# A minibinder against a Lachnospiraceae phage head-tail connector protein

The binder covers a surface of this phage head-tail connector protein made of a histidine-bearing loop, the helical stretches on either side of it, and a largely nonpolar strand of loop near the end of the chain. Every structure and binding outcome here is computed, and none has been measured.

Target sequence: MEELIDSIFSDLKTELNSELTGENDQALLLVKVRNAVDDVECVRNYQNHHTDEFKEKDLKKMKPVIKRLALYDWNTIGAEGHSSYSDNGTSRTFVSRDDILSQVIPFATVLSAQ

Starting binder, 71 residues: SDIEIFEEYKQYVYGSYIDLINGQISEEDFRELFEHAIEELREKLEGSPNREYFIRRLIRFYFFLLYLYNN

Structure prediction before any mutation:
């Protein structure tokens, strides 16, 4: 799991490059990456038959969605209480967080009753 | 009891099969999840006189599911 987080964090540091100028920007970006992994894992609805090895392999396949979600959260810092950024307001106002998460198809819940 | 433990791992293999027929995992993933389930069942039944019987039952169940998937 830390390997995936580090991979995504490294990619985003490269992509954001000169935008990471604030004293705590790297730490905050890492928080956004960790949160994105957690949210995708939650939506994926892993079941008891899914081993930790399987979960990590599966989450690696969803790296693009996780990166997009982390970047979304990064780009909306400071706008959480507003409709959106200045010229903007859509969903673009934008693309909602839920729109990004909807790309993650949950596993079926396995009933263990009986 | 041994049967209750076996049924738990049979449910795990069946859950993996559901993932497979839904197109969410590969046959390789299904095999790897099955191999892990077998390893855990062997550990949970250590010392049981019925261990090999239940291992054979889980193996037969896995191959039966593979047969259904491929036919």
């Amino acid at each position: 799991m830390e390997e995936l987080i580090d991979s995504i964090f490294s990619d985003l540091k490269t992509e954001l490059n000169s935008e990471l100028t604030g004293e705590n920007d790297q730490a905050l970006l890492l928080v956004k990456v960790r949160n994105a992994v957690d949210d995708v894992e939650c939506v994926r609805n892993y079941q008891n038959h899914h081993t930790d090895e399987f979960k990590e392999k599966d989450l690696k396949k969803m790296k693009p969605v996780i990166k997009r979600l982390a970047l979304y959260d990064w780009n909306t810092i400071g706008a959480e209480g507003h409709s959106s950024y200045s010229d903007n307001g859509t969903s673009r106002t934008f693309v909602s967080r839920d729109d990004i998460l909807s790309q993650v198809i949950p596993f079926a819940t396995v009933l263990s009753a009986q | 009891s041994d049967i209750e433990i076996f049924e738990e791992y049979k449910q795990y293999v069946y859950g993996s099969y559901i993932d497979l027929i839904n197109g969410q995992i590969s046959e390789e993933d299904f095999r790897e999840l099955f191999e892990h389930a077998i390893e855990e069942l062997r550990e949970k039944l250590e010392g049981s006189p019925n261990r090999e019987y239940f291992i054979r039952r889980l193996i037969r169940f896995y191959f039966f599911l593979l047969y259904l998937y491929n036919n």

In the starting model, Tyr12, Gly15 and Asp19 on the binder's helix 1 meet the target's Asn48, His49 and His50. Asp19 also lies against the target's Phe107, as do Gln24 and Ile25 of the binder's connecting loop. Helix 2 of the binder faces the target's Thr51, Phe54, Lys57 and Lys61. Each design below is made from the running best and compared with it.

## Helix 1 and the His49 loop

With p.Ile5Val + p.Gly15Ala in place, the binder is predicted to outbind the starting design. Position 5 has no steady target contact either way. Gly15 makes a backbone hydrogen bond to the target's His49, whereas Ala15 only grazes His49, Ala108 and Val110. Around it, the binder's Ser16 bonds to His49, Tyr12 gains Val110 and Ile18 gains Ala108, while Asp19 loses its bonds to the histidines and Gln24 its bond to the Pro106 backbone. Alanine may steady the helix, though neither replacement can be credited alone. Both carry forward.

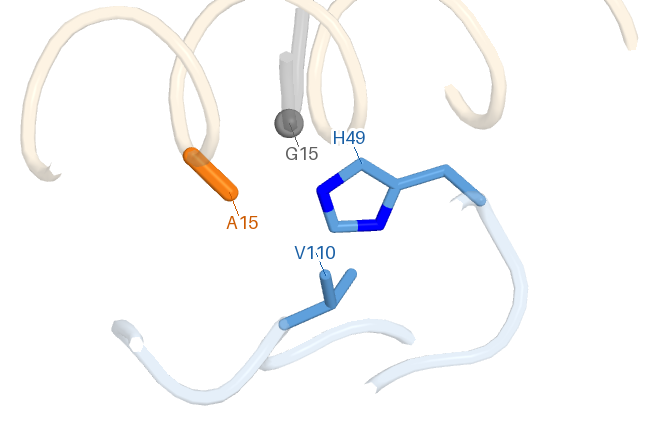
Close-up of p.Gly15Ala beside the target's His49 and Val110, with the old side chain gray, the new one orange and target residues blue. Each close-up shows one of several predicted models, with close polar atoms joined by dashes; the text counts only contacts that most of the models share.

The p.Tyr12Phe + p.Leu33Met variant's predicted affinity sinks far below the running best. Tyr12 normally rests on the target's His49 and Val110, and Leu33 on His50 and Phe54. With a hydroxyl removed from one and a more flexible chain at the other, the binder has no reliable modelled placement. This design cannot apportion the blame, and both replacements are dropped.

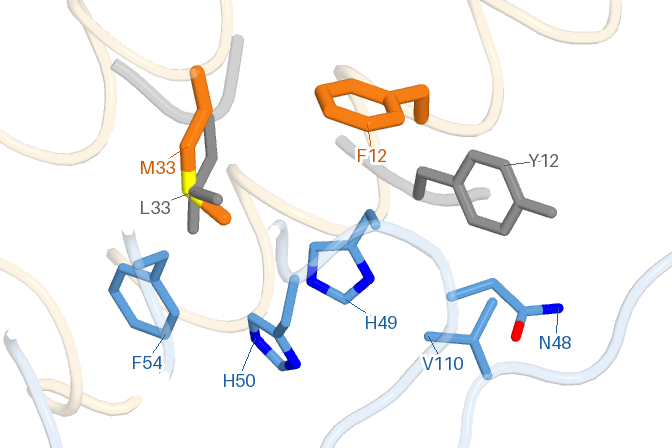
Close-up of p.Tyr12Phe + p.Leu33Met with the target's Asn48, His49, His50, Phe54 and Val110.

## Helix 2 and the margins of the interface

The replacement p.His36Gln appears to impair predicted binding severely. The binder's His36 lies against the target's Thr51, and with glutamine the complex cannot be placed with confidence. A flat ring may offer a packing surface that a flexible amide cannot. His36 stays.

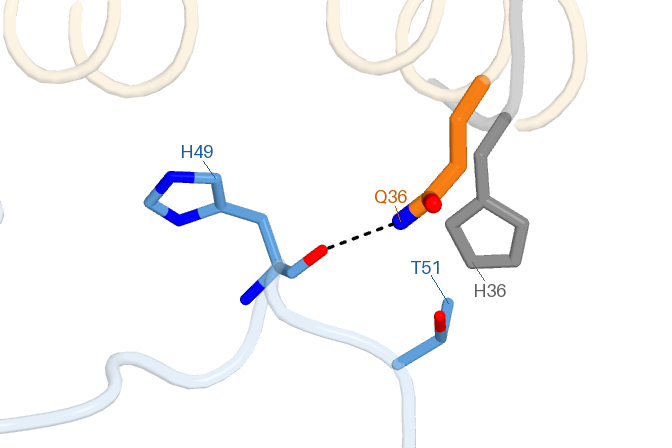
Close-up of p.His36Gln with the target's His49 and Thr51.

Our model suggests that p.Glu8Gln enhances recognition of the target. Glu8 has no steady partner, but Gln8 packs against the target's Ala113 and hydrogen bonds to its backbone. The side chains are nearly the same shape, so the gain plausibly comes from removing a negative charge near the end of the target chain. Gln8 joins the running best.

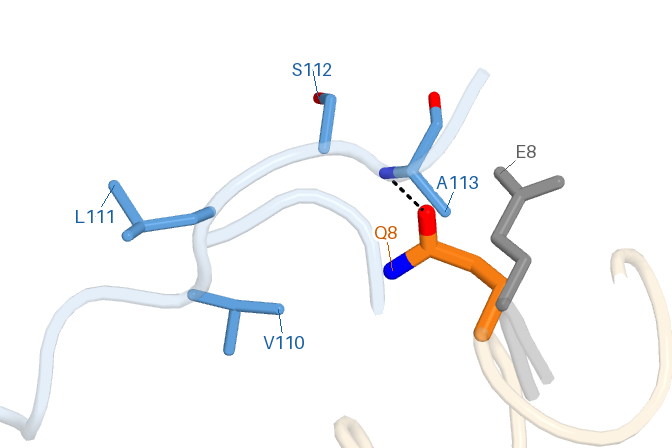
Close-up of p.Glu8Gln with the target's Val110, Leu111, Ser112 and Ala113.

Built from the running best, the p.Glu40Lys variant is predicted to be much the weaker binder. Neither residue at position 40 holds a target contact, yet helix 1 rearranges its own. The binder's Ala15 presses on His49 and Val110, Asp19 replaces Ser16 as the partner of His49, and the Tyr12–Val110 and Ile18–Ala108 contacts disappear. The charge reversal may act through the binder's fold or through longer-range electrostatics, but the contacts do not say. Glu40 is retained.

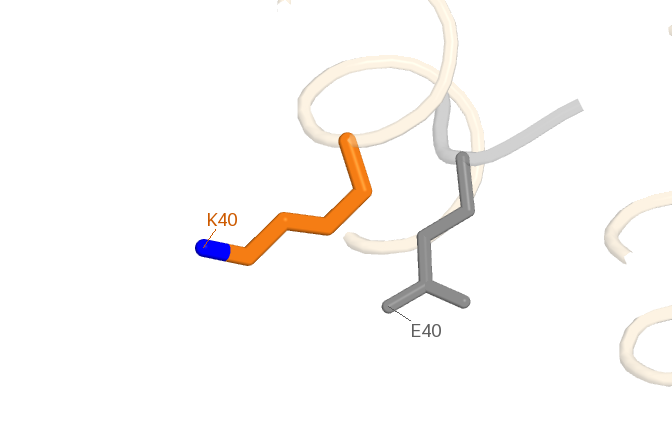
Close-up of p.Glu40Lys, with no target residue near enough to be drawn.

Relative to the running best, p.Ile3Glu strengthens the predicted association. Position 3 makes no steady contact with the target before or after, and the contact gained is between the binder's Gln8 and the target's Ser112. Glutamate generally suits the first turn of a helix, so the benefit may be indirect. Glu3 carries forward.

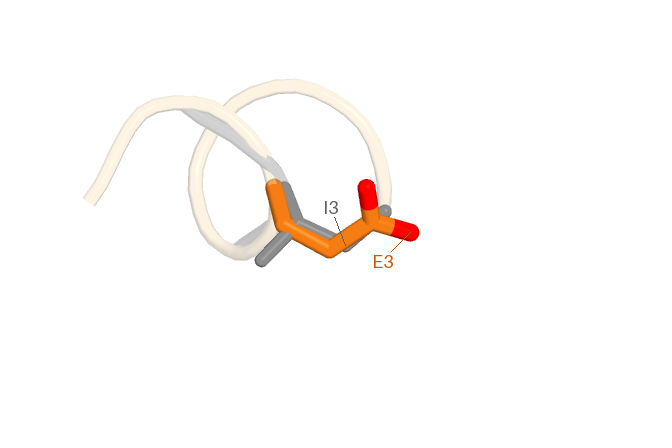
Close-up of p.Ile3Glu, with no target residue within drawing range.

## The connecting loop and the Phe54 patch

With p.Gln24Leu + p.Glu32Lys in place, the binder is expected to underperform the running best. By now the binder's Gln24 hydrogen bonds to the target's Arg44 through both backbone and side chain, and packs on Ile105 and Phe107. Leucine keeps the packing but loses the bonds. Lys32 gives up the salt bridge from Glu32 to the target's Lys57 and brings like charge near it. Either change could account for the decline, and neither is kept.

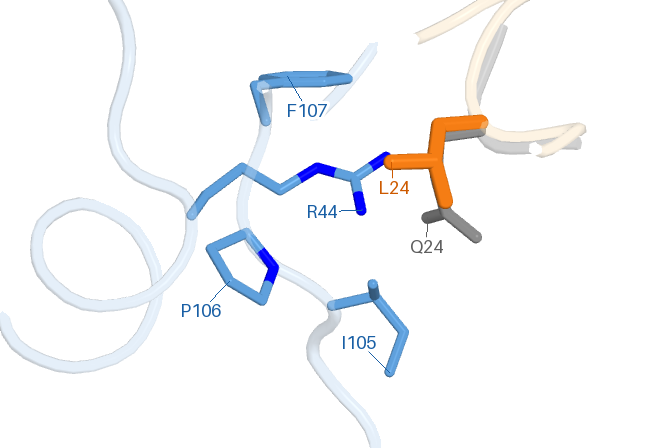
Close-up of p.Gln24Leu with the target's Arg44, Ile105, Pro106 and Phe107.

The p.Leu33Met variant's computed affinity falls far below the running best. Methionine reaches the same target residues as leucine, His50 and Phe54, but helix 1 loses the Gln8–Ser112, Tyr12–Val110 and Ser16–His49 contacts. The binder's Ala15 moves against His49, and Asp19 bonds to both histidines, as in the starting design. Leucine's compact, branched shape may help set how the binder sits, so it stays.

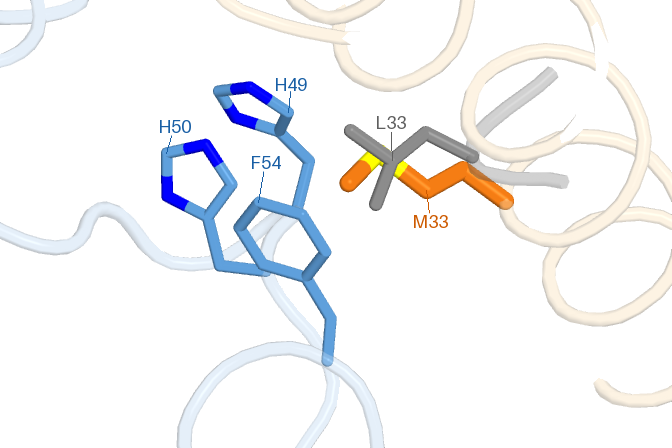
Close-up of p.Leu33Met with the target's His49, His50 and Phe54.

## Side chains facing Ser112, Val110 and the histidines

The replacement p.Gln8Ile appears to have little effect on predicted binding. Gln8 packs on the target's Ser112, while Ile8 touches Gln114 instead. Since a nonpolar residue does about as well, the amide seems dispensable, which fits the idea that losing glutamate's charge is what helps here. The running best keeps Gln8.

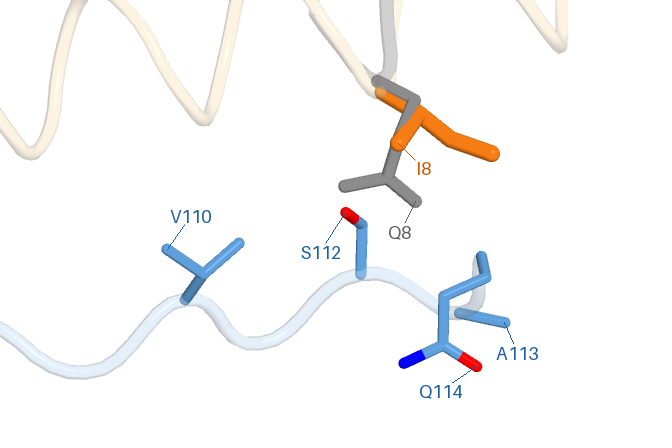
Close-up of p.Gln8Ile with the target's Val110, Ser112, Ala113 and Gln114.

Our model suggests that p.Ala15Ser greatly hinders recognition of the target. Serine brushes the target's His49, Ala108 and Val110 just as alanine does, and only the distant Gln8–Ser112 contact is lost. That hardly explains so large a drop. The hydroxyl may lack a partner in a partly nonpolar site, and serine also favors helices less than alanine. Ala15 remains.

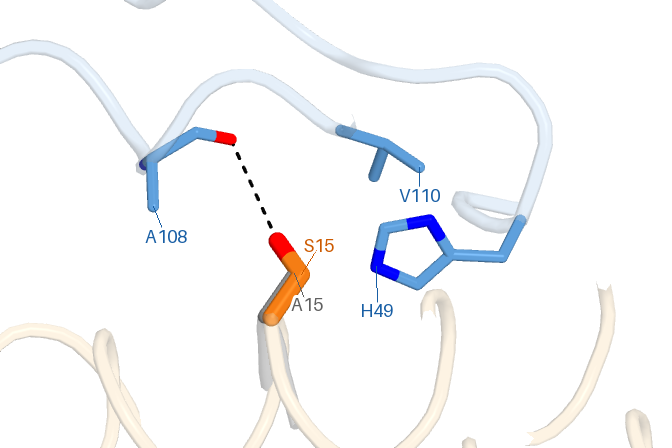
Close-up of p.Ala15Ser with the target's His49, Ala108 and Val110.

The p.Tyr12Phe variant, with no accompanying change, is modelled as a far weaker binder than the running best. Tyr12 spans the target's Asn48, His49 and Val110, while phenylalanine keeps only His49. The binder's Gln8, Ser16 and Ile18 lose their partners, Ala15 settles on His49, and Asp19 again turns to the histidines. The hydroxyl makes no steady hydrogen bond to the target, so its value may lie in added reach or polarity. Tyrosine is retained.

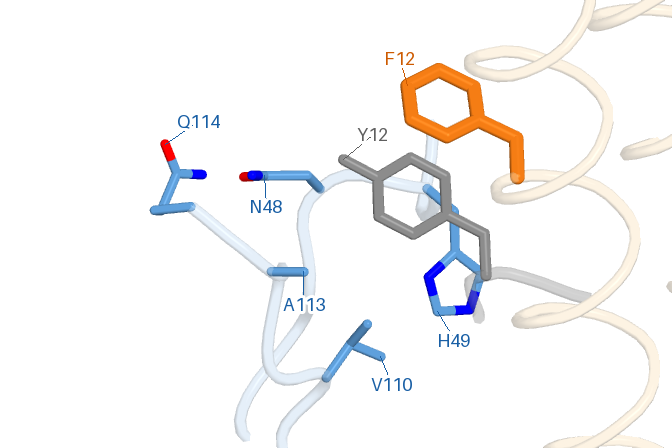
Close-up of p.Tyr12Phe with the target's Asn48, His49, Val110, Ala113 and Gln114.

Relative to the running best, p.Leu33Phe sharply weakens the predicted association. The ring keeps the target's His50 and Phe54 and adds His49, and the binder's Ala15 gains Val110. However, the Gln8–Ser112 and Tyr12–Asn48 contacts go, along with Gln24's backbone bond to Arg44. Taken with methionine, this suggests that the site needs leucine's shape as well as its hydrophobicity. Leu33 stays.

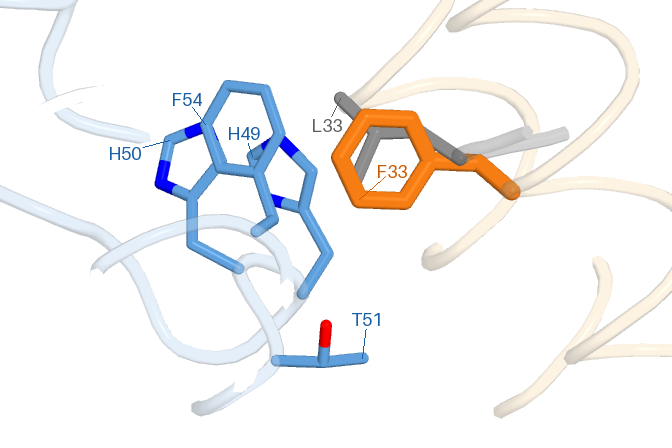
Close-up of p.Leu33Phe with the target's His49, His50, Thr51 and Phe54.

With p.Tyr12His in place, the binder is predicted to fall far short of the running best. Histidine still touches the target's His49 and Val110 but misses Asn48, and the binder's Gln8 leaves Ser112. Both histidine and phenylalanine are shorter than tyrosine and both lose Asn48, so reach seems to matter more than simply having a polar ring. The replacement is discarded.

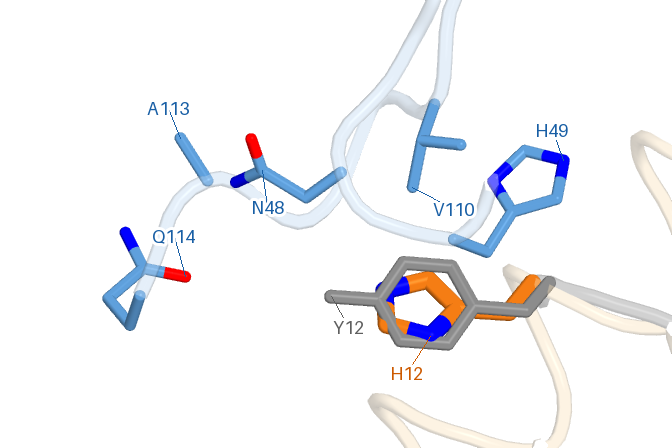
Close-up of p.Tyr12His with the target's Asn48, His49, Val110, Ala113 and Gln114.

## Along the target from Phe107 to Gln114

The p.Asp19Thr variant's predicted affinity drops far below the running best. The binder's Asp19 lies on the target's Phe107 and hydrogen bonds to the backbone of Ala108. With threonine, no dependable binding arrangement emerges. Its hydroxyl may be a poor substitute for the carboxylate, and its branching near the backbone is less suited to a helix. Asp19 is kept.

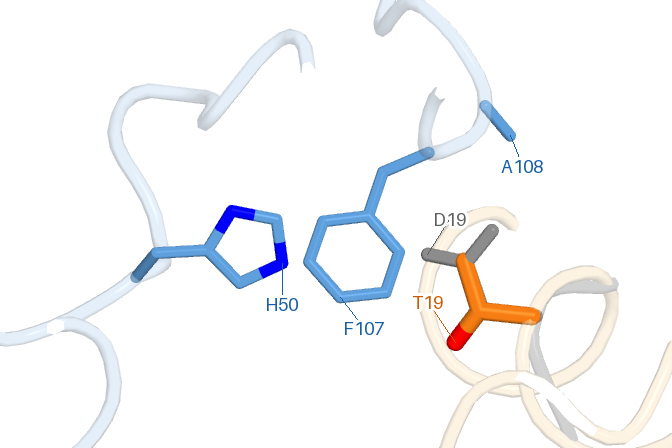
Close-up of p.Asp19Thr, laid onto the earlier design's pose, with the target's His50, Phe107 and Ala108.

The replacement p.Ile25Lys appears to impair modelled binding severely. The binder's Ile25 packs against both Phe54 and Phe107 of the target, while the lysine variant finds no convincing position. Lysine probably puts a charge where the two rings call for a nonpolar group. Ile25 remains.

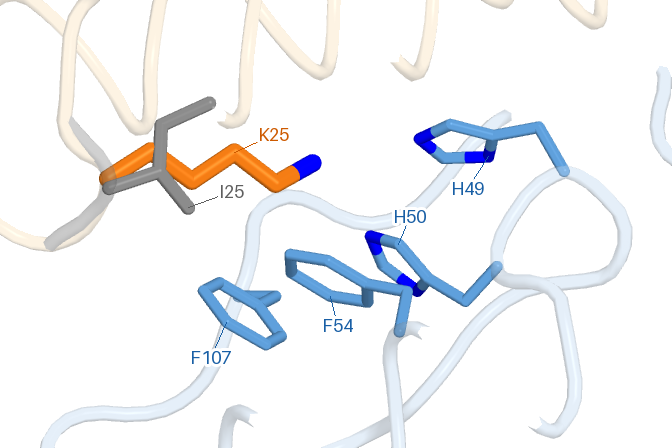
Close-up of p.Ile25Lys, laid onto the earlier design's pose, with the target's His49, His50, Phe54 and Phe107.

Our model suggests that p.Gln8Asn + p.Ile25Ala hinders recognition of the target. The shorter Asn8 loses the target's Ser112, and Ala25 keeps Phe54 but no longer reaches Phe107. Helix 1 also trades the contacts of Tyr12 with Val110, Ser16 with His49 and Ile18 with Ala108 for contacts through Ala15 and Asp19. Both truncations could contribute, and neither carries forward.

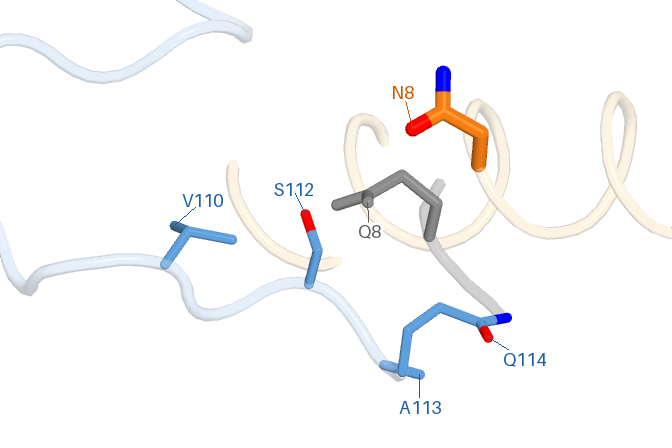
Close-up of p.Gln8Asn with the target's Val110, Ser112, Ala113 and Gln114.

Made from the running best, the p.Gln8Met + p.Ala15Leu variant is predicted to be the weaker binder by a wide margin. Met8 holds no target contact, while Leu15 packs on His49 and Val110, which alanine barely reaches. The same Tyr12, Ser16 and Ile18 contacts vanish, and the starting design's bonds from Asp19 to the histidines and from Gln24 to Pro106 return. Leucine may wedge helix 1 away from the target, though its effect cannot be separated from methionine's. Both are dropped.

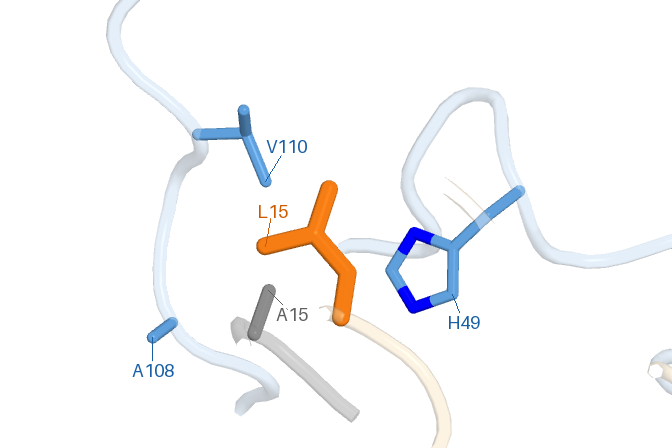
Close-up of p.Ala15Leu with the target's His49, Ala108 and Val110.

## What the target wants from a binder

The overall best design carries p.Ile3Glu + p.Ile5Val + p.Glu8Gln + p.Gly15Ala. Its interface is modelled with confidence, and it is predicted to bind far better than the starting design.

Final binder: SDEEVFEQYKQYVYASYIDLINGQISEEDFRELFEHAIEELREKLEGSPNREYFIRRLIRFYFFLLYLYNN

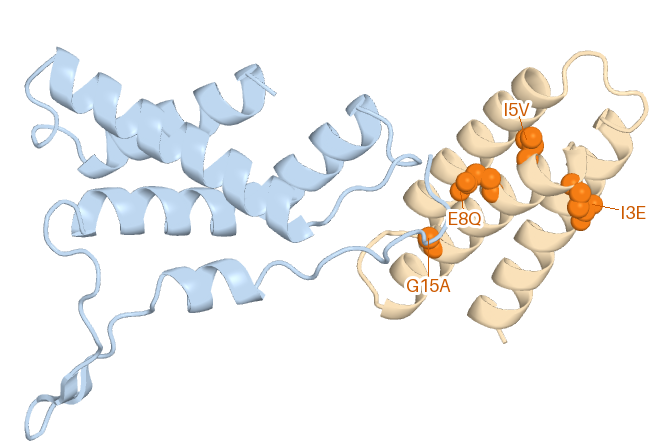
The whole final complex, with the target pale blue, the binder pale orange and the side chains that differ from the start as orange spheres.

The predictions favor a closely fitted central interface. The binder's Tyr12 should span the target's Asn48, His49 and Val110, and Asp19 should meet Phe107 and the Ala108 backbone. Nonpolar Ile25 belongs against Phe54 and Phe107, Leu33 against His50 and Phe54, and the His36 ring against Thr51. Position 15 does best as small, nonpolar alanine among the residues tried. The favored arrangement pairs the binder's Ser16 with His49 and Ile18 with Ala108, whereas several designs with weaker predicted binding have Asp19 bonded to His49.

At the edges, the favored design keeps Gln24 beside the target's Arg44, and acidic Asp29 and Glu32 facing its lysines, although none of these is tested alone. Binder position 8 accepts uncharged glutamine or isoleucine, and glutamate is favored at positions 3 and 40 despite making no steady contact.

The predictions argue against lysine at positions 25 and 40, serine at 15, threonine at 19, glutamine at 36, and even conservative replacements of Tyr12 or Leu33. Extra local packing is no reason to accept a larger side chain if it costs contacts elsewhere along the interface.